Reading a nanobody interface with an ArsR family regulator

The starting design is a 113-residue nanobody set against helices of its target, a bacterial ArsR family transcriptional regulator. Every structure and outcome here is computed, and none comes from a binding measurement.

Target: MDADSLSRAFAALADPTRRDLLSRLTLGDATVGELAAPYDMSLQAVSKHLTVLESAGLVTRRRDAQRRPVHLDAEVLGELTDWIDRHRAAAEARYSRLDEVLQQLEDPVPSSTPRSTDSPEGPP

Starting design: EVQLVESGGGVVQPGGSLRLSCVASRITSRLNLMAWYRQTPGNQRDWLATIIGFLPPTYADSVKGRFTVSRDNAKNTVYLQMNSLRPEDTALYYCRDILRDYWGQGTLVTVSS

Folding the sequences together gives this model.
């Protein structure tokens, strides 16, 4: 996945409506009308969300005899997940080392929850 | 082609817990888009939960708060943690690769006193 595709995918998933649309598509393909029904949004507004998802490669719109159903593309999700999993693994390694240091310093604050604020661009 | 193998089913008392596993036995499986279903005799398969990559999982109303899905990509495994089990949860449980529409053979869960 190139840098532009990665950026479009993250931008597409920053919006909660687009995340909910993807979740609904896991149950099966759906038309724009079927996706729009629960939102009290116009078909045009839902179609704009779907265009963003399609530009990011997260969905496809079939223009065949199936009345243009929207289909989830799991390969793009897979690439995003692989990217995030690599960065999460590096972050978890950092938290494990931090926990060891804190225990050696006799810190009175017990920590059983790793902090998620540190972004692990560092460990190769 | 891709084989999905569910395990962890068994007999449990009402109120008990079980953790089901779904292992993708072929290297080409991706756990980005996986779901759990269950089936009782004479009925269609009921959707329970879906994992979409790093997105929050989704759940059927009947299991929200009691069931939790997770995945471990290093082990090619998806989990279904089932808590507060009831007799009506007795079923054959399946995992599904949504992208390829592959299903496992199922693992039986029986909840009885």
């Amino acid at each position: 996945m190139d840098a532009d595709s990665l950026s479009r995918a993250f931008a597409a998933l920053a919006d909660p409506t687009r995340r909910d649309l993807l979740s609904r598509l896991t149950l099966g393909d759906a038309t724009v009308g079927e996706l729009a029904a629960p939102y009290d949004m116009s078909l045009q507004a839902v179609s704009k969300h779907l265009t963003v998802l399609e530009s990011a490669g997260l969905v496809t719109r079939r223009r065949d005899a199936q009345r243009r159903p929207v289909h989830l593309d799991a390969e793009v999700l897979g690439e995003l997940t692989d990217w995030i999993d690599r960065h999460r693994a590096a972050a978890e390694a950092r938290y494990s080392r931090l926990d060891e240091v804190l225990q050696q310093l006799e810190d009175p604050v017990p920590s059983s929850t790793p902090r998620s604020t540190d972004s692990p661009e560092g460990p190769p | 082609e891709v084989q999905l193998v569910e395990s962890g089913g068994g007999v449990v008392q009402p109120g008990g817990s079980l953790r089901l596993s779904c292992v993708a036995s072929r290297i080409t499986s991706r756990l980005n888009l996986m779901a759990w279903y269950r089936q009782t005799p004479g009925n269609q398969r009921d959707w329970l939960a879906t994992i979409i990559g790093f997105l929050p999982p989704t759940y059927a109303d009947s299991v929200k708060g009691r069931f939790t899905v997770s995945r471990d990509n290093a082990k090619n495994t998806v989990y279904l943690q089932m808590n507060s089990l009831r007799p009506e949860d007795t079923a054959l449980y399946y995992c599904r690769d949504i992208l390829r529409d592959y299903w496992g053979q199922g693992t039986l869960v029986t909840v009885s006193s």

Numbering runs sequentially along each chain, not by an antibody scheme. The binder's CDR1 loop lies over target L77 and G78, its CDR2 reaches from L13 to I84, and its CDR3 meets T26 and A74. Binder R30 and framework R71 form salt bridges with target D82 and D85. Each candidate mutates the working design, the best binder so far, and is judged against it.

Binder N32, in CDR1, rests against target L77 and G78. N32G: keep or toss, going by predicted binding?

Result: Keep; predicted binding improves, and N32G enters the working design. The glycine only grazes target T81 and D85, but the pose shifts. Framework Y37 gains a hydrogen bond to target T26 and contact with L27, while CDR2 gives up some packing. Removing the side chain may let the binder settle differently.

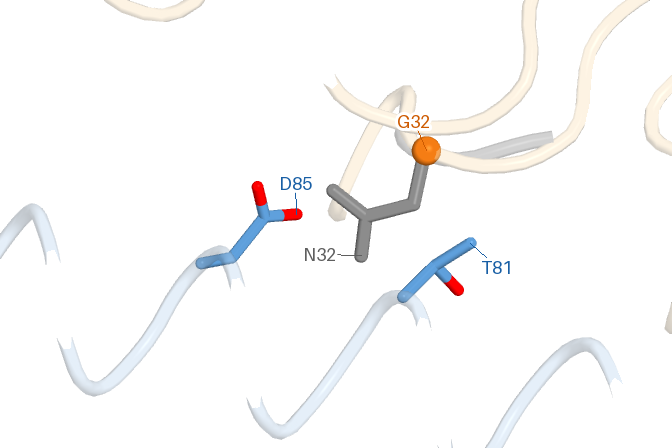
N32G near target T81 and D85, with the old binder overlaid on the new pose, the old side chain gray, the new orange and target residues blue. Dashes in these pictures mark polar contacts in a single prediction; only those that persist from model to model count as bonds in the text.

In CDR2, binder F54 touches target I84, and binder L55 touches L13 and R19. Should F54W with L55Q be considered a downgrade?

Result: Yes, a large predicted downgrade, with no reliable pose. A bulkier ring or a polar amide could each disturb these greasy contacts.

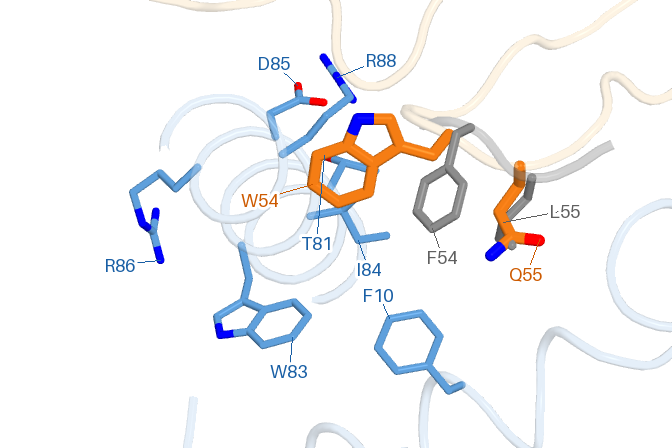
F54W and L55Q overlaid on the earlier pose, near target F10, I84 and R88.

Binder L33, in CDR1, leans on target L77, while T50, in CDR2, hydrogen-bonds to target S23. With budget only for improvements, does L33K with T50V qualify?

Result: It doesn't; predicted binding drops sharply and the placement becomes uncertain. Lysine brings charge to a hydrophobic contact and valine lacks threonine's hydroxyl, so either could be responsible.

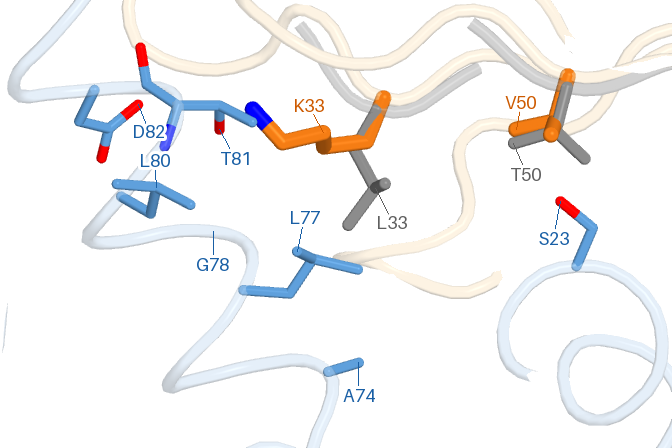
L33K and T50V overlaid on the earlier pose, near target S23 and L77.

Binder F54 meets target I84, and P56, also in CDR2, lies against target R19. If F54M and P56L were made, would binding suffer?

Result: Yes, predicted binding suffers badly, and no dependable pose emerges. Exchanging an aromatic ring and a rigid proline for flexible residues may loosen the loop.

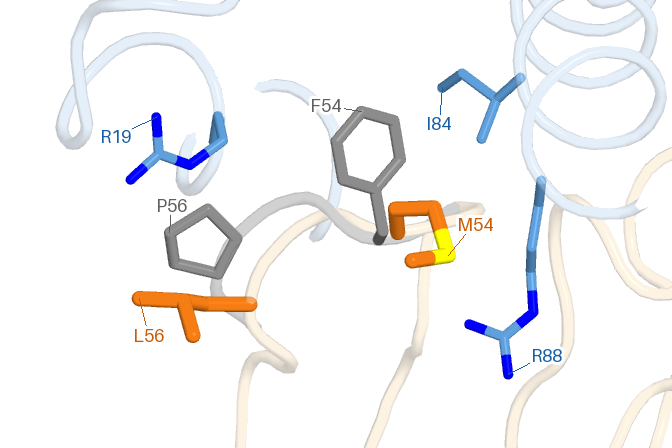
F54M and P56L with target R19, I84 and R88.

Binder L33 contacts target L77. Binder T58, in CDR2, touches target R19 and D20 and hydrogen-bonds to S23. Is L33I with T58S enhancing, neutral or detrimental?

Result: Strongly detrimental in the prediction, which cannot place the binder with confidence. Both mutations are conservative, so exact shape may matter at one or both sites.

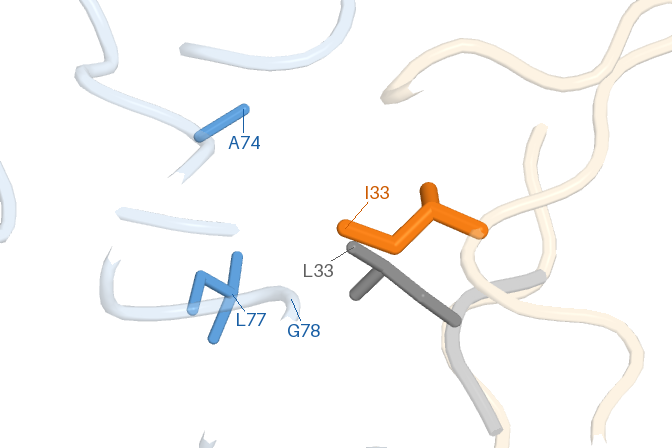
L33I with target A74, L77 and G78.

Binder L99, in CDR3, sits against target E75. L99E: keep or toss?

Result: Either; predicted binding is about the same, and the working design retains leucine. The glutamate touches target A74 and E75, close to the latter's like charge. The pose shifts, trading binder Y37's contacts for packing elsewhere, including binder L33 against target A74. Gains and losses may cancel.

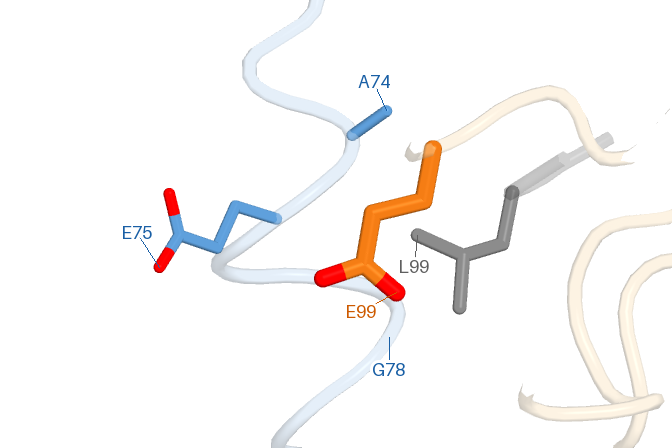
L99E with target A74, E75 and G78.

Binder I98, in CDR3, presses against target T26. Is I98T a downgrade from the working design?

Result: Yes, a steep predicted downgrade, without a trustworthy pose. Threonine is branched like isoleucine but smaller and polar, suggesting that T26 needs hydrophobic cover here.

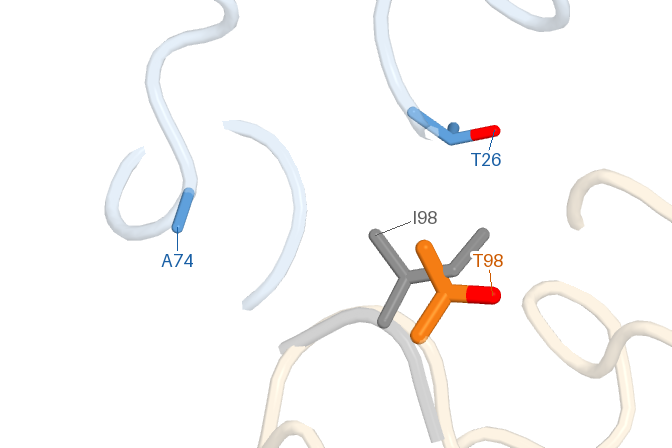
I98T with target T26 and A74.

Binder L55 lies between target L13 and R19. If only improvements are affordable, does L55Y qualify?

Result: It doesn't; predicted binding falls a long way and the pose is unresolved. Tyrosine's long ring and polar tip probably fit poorly where a compact hydrocarbon sat.

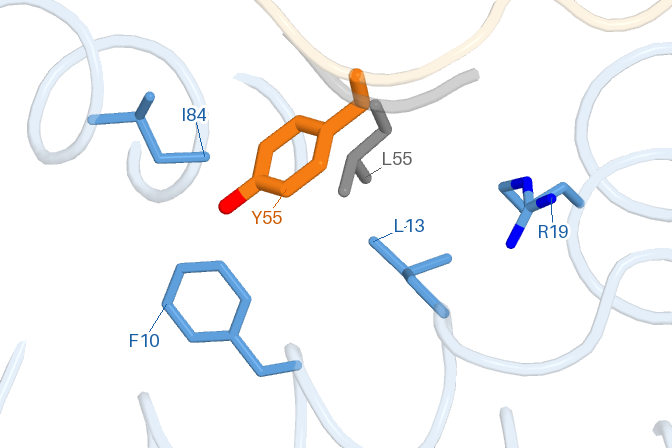
L55Y overlaid on the earlier pose, near target F10, L13, R19 and I84.

Binder R30 now only brushes target D82, while binder L33 contacts target L77. Would binding suffer with R30Y and L33N?

Result: Yes, the predicted loss is severe, with no settled pose. A polar asparagine in place of a hydrophobic contact is a plausible cause, though this pair alone cannot show it.

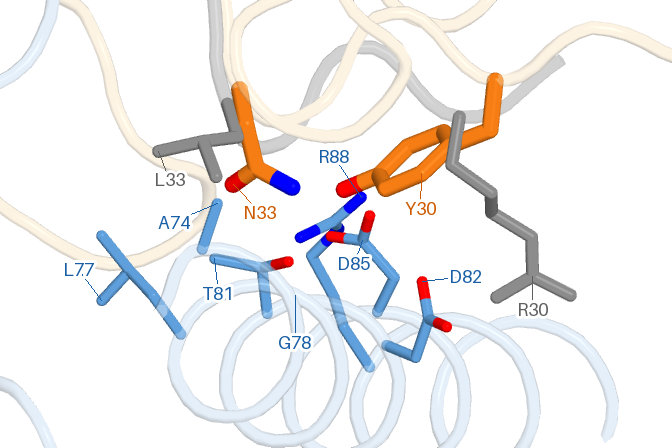
R30Y and L33N overlaid on the earlier pose, near target L77, D82 and D85.

Binder T58 sits by target R19 and D20, hydrogen-bonded to S23. How would you classify T58L: enhancing, neutral or detrimental?

Result: Detrimental; predicted affinity declines and the binder's position is in doubt. Leucine cannot make the hydrogen bond and probably crowds this polar spot.

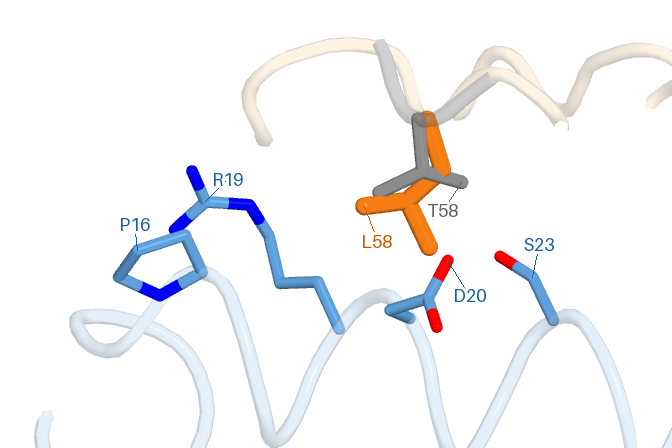
T58L overlaid on the earlier pose, near target R19, D20 and S23.

Binder L55 touches target L13 and R19, and binder I98 covers target T26. L55I with I98T: keep or toss?

Result: Toss; predicted binding is much worse, and no convincing pose appears. I98T did as much alone, so this says little about isoleucine at 55.

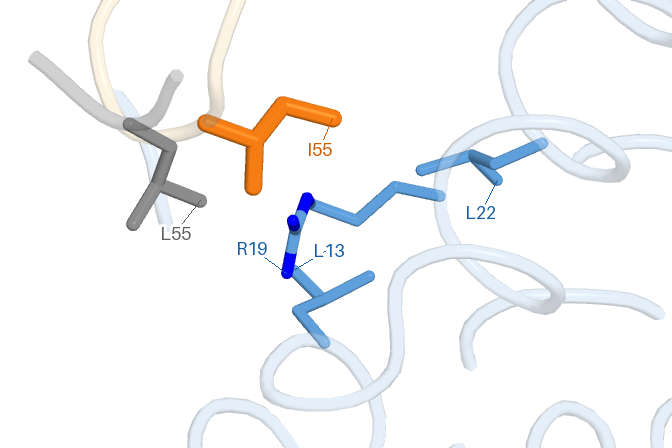
L55I with target L13, R19 and L22.

Back in CDR3, binder L99 still contacts target E75. Should L99K be considered a downgrade?

Result: No, a large predicted upgrade, and L99K joins N32G in the working design. The lysine lies against target G78 and forms a salt bridge with D82. A long, positive side chain seems to exploit this acidic stretch in a way that neither leucine nor glutamate can.

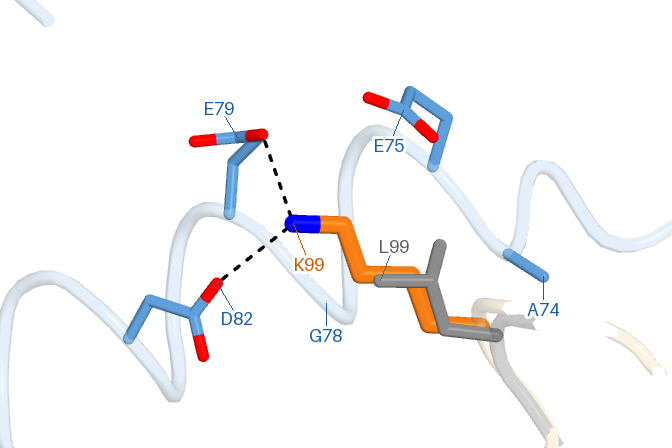
L99K with target E75, G78, E79 and D82.

Binder G32 skims target T81 and D85, and its neighbor L33 meets target L77. On a budget reserved for improvements, does G32H with L33F qualify?

Result: It doesn't; predicted binding plunges, leaving no reliable pose. Adjacent rings may be too bulky against this helix, though their effects cannot be separated.

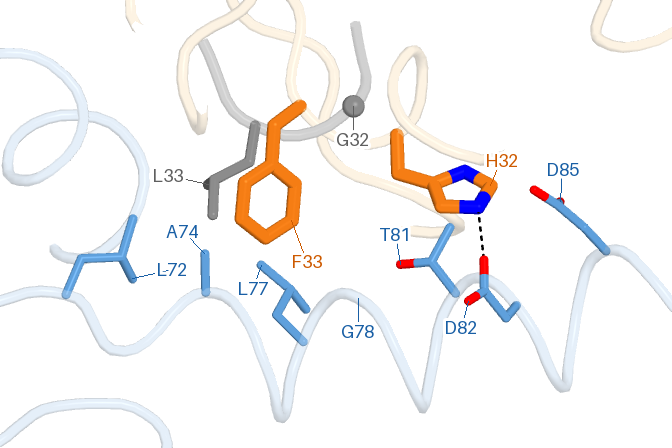
G32H and L33F with target L77, G78, T81 and D85.

Binder T50 hydrogen-bonds to target S23. If T50D were made, would binding suffer?

Result: Yes, predicted binding suffers greatly and the placement is unclear. Aspartate can accept a hydrogen bond, but its different shape and the cost of burying its charge probably outweigh that.

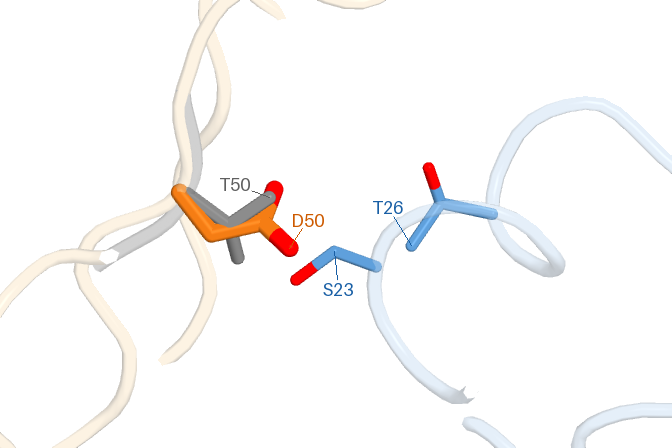
T50D overlaid on the earlier pose, near target S23 and T26.

Binder G32 lightly touches target T81 and D85, and binder F54 rests on target I84. Is G32P with F54I enhancing, neutral or detrimental?

Result: Strongly detrimental to predicted affinity. The isoleucine still reaches I84, but the proline makes no lasting contact. Binder W47 gains contact with target L27, while binder R71 loses its salt bridge to D85. Proline's constrained backbone or the missing aromatic ring may misalign this side of the interface.

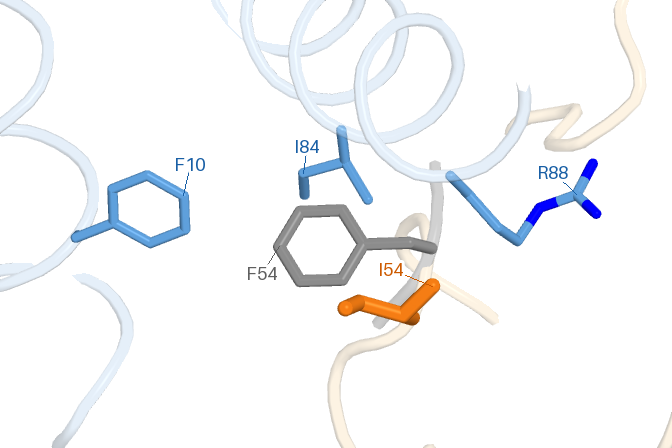
F54I with target F10, I84 and R88.

Binder R30 makes only glancing contact with target D82, D85 and R86. R30Y: keep or toss?

Result: Either; predicted binding is essentially unchanged, and arginine stays. The tyrosine rests against target D85 and R86, and binder I52 picks up target R19, with no evident benefit. This points to L33N as the trouble in the earlier pair, although that design lacked K99.

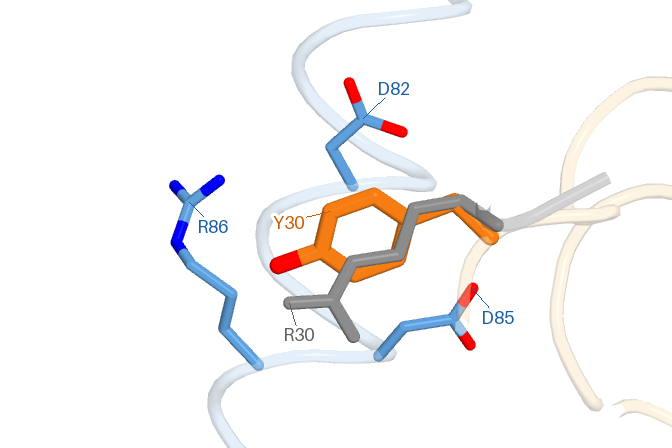
R30Y with target D82, D85 and R86.

Binder L55 still spans target L13 and R19. Would L55D count as a downgrade?

Result: Yes, a major predicted downgrade, with no credible pose. Pairing aspartate with R19 sounds attractive, but the site seems to need leucine's hydrophobic fit against L13 and the arginine's carbon chain.

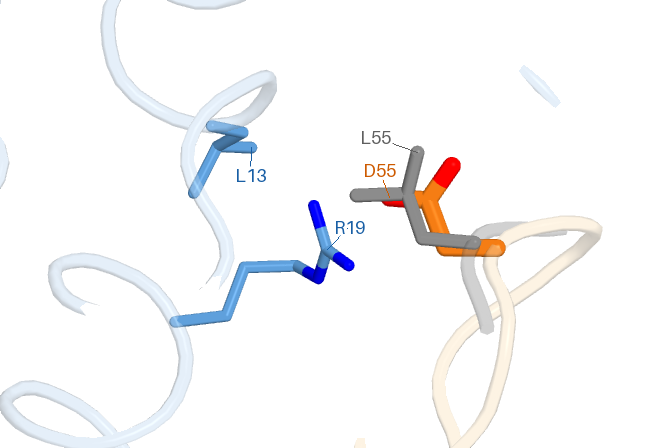
L55D overlaid on the earlier pose, near target L13 and R19.

Binder T58 touches target R19 and hydrogen-bonds to S23, while R96, in CDR3, hydrogen-bonds to the backbone of target T26. If only improvements get funded, does T58R with R96Q qualify?

Result: It doesn't; predicted binding goes down. The new arginine lies against target R24, like charge beside like, and the glutamine holds no stable contact. Binder Y37 loses its grip on target T26 and L27, despite new packing elsewhere. Repulsion and lost hydrogen bonds may both contribute.

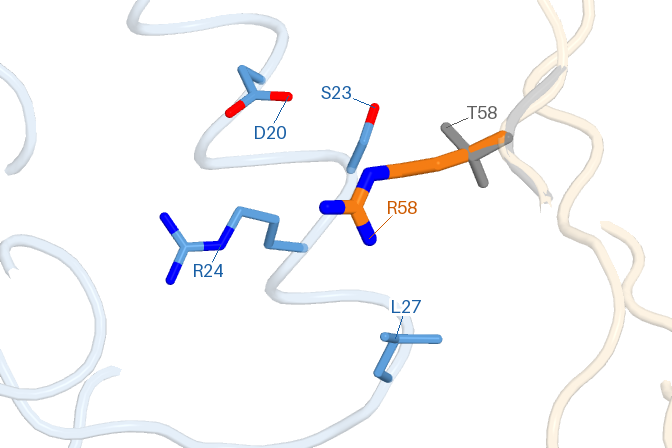
T58R near target D20, S23 and R24, with the old binder overlaid on the new pose.

Binder G32 grazes target T81 and D85, and binder F54 contacts target I84. If G32S and F54Y were made, would binding suffer?

Result: No, predicted binding improves, and both mutations enter the working design. The serine hydrogen-bonds to target T81 and D82, including D82's backbone, and the tyrosine lies against target D85 and R88. Serine adds polar contacts with little bulk, and tyrosine keeps a ring while suiting charged neighbors. Either or both may account for the gain.

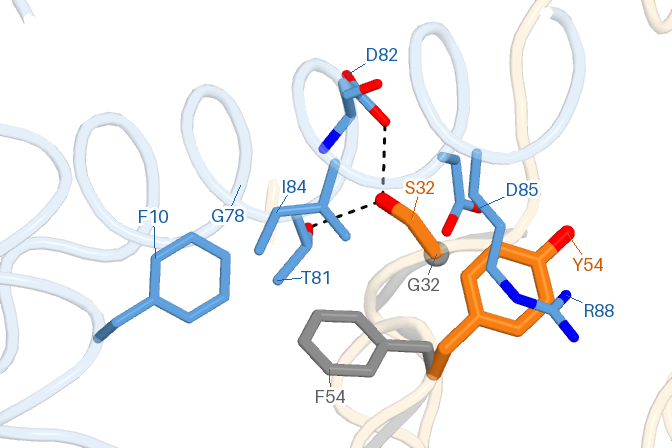
G32S and F54Y with target T81, D82, D85 and R88.

The best design overall carries N32S, F54Y and L99K. It has a confidently modelled interface and is predicted to bind far better than the starting design.

Final design: EVQLVESGGGVVQPGGSLRLSCVASRITSRLSLMAWYRQTPGNQRDWLATIIGYLPPTYADSVKGRFTVSRDNAKNTVYLQMNSLRPEDTALYYCRDIKRDYWGQGTLVTVSS

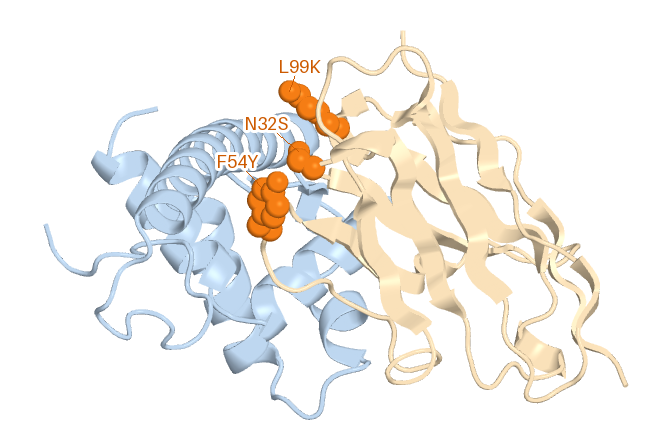
The final complex, with the target pale blue, the binder pale orange and side chains that differ from the start as orange spheres.

What does this target want? Along its helical stretch from A74 to R88, the predictions favor positive partners for the acidic residues: binder K99 for target D82, the clearest single gain, and R71 for D85. They favor a small residue at binder 32, glycine or serine. Serine there did best alongside tyrosine at 54, while the other replacements at 54 appear only in losing pairs. Every candidate replacing binder L33, beside target L77, also loses, though none changes it alone. Binder position 30 tolerates arginine or tyrosine.

Around target L13 to L27, the predictions favor hydrophobic binder L55 against L13 and R19, hydrophobic I98 against T26, and small, hydroxyl-bearing T50 and T58 for S23. Binder Y37, P56 and R96 add further hydrogen bonds in the final model. The changes to avoid, on these predictions, are aspartate at 50 or 55, tyrosine at 55, threonine at 98 and leucine at 58, and probably bulk or proline at 32 and positive charge beside target R24.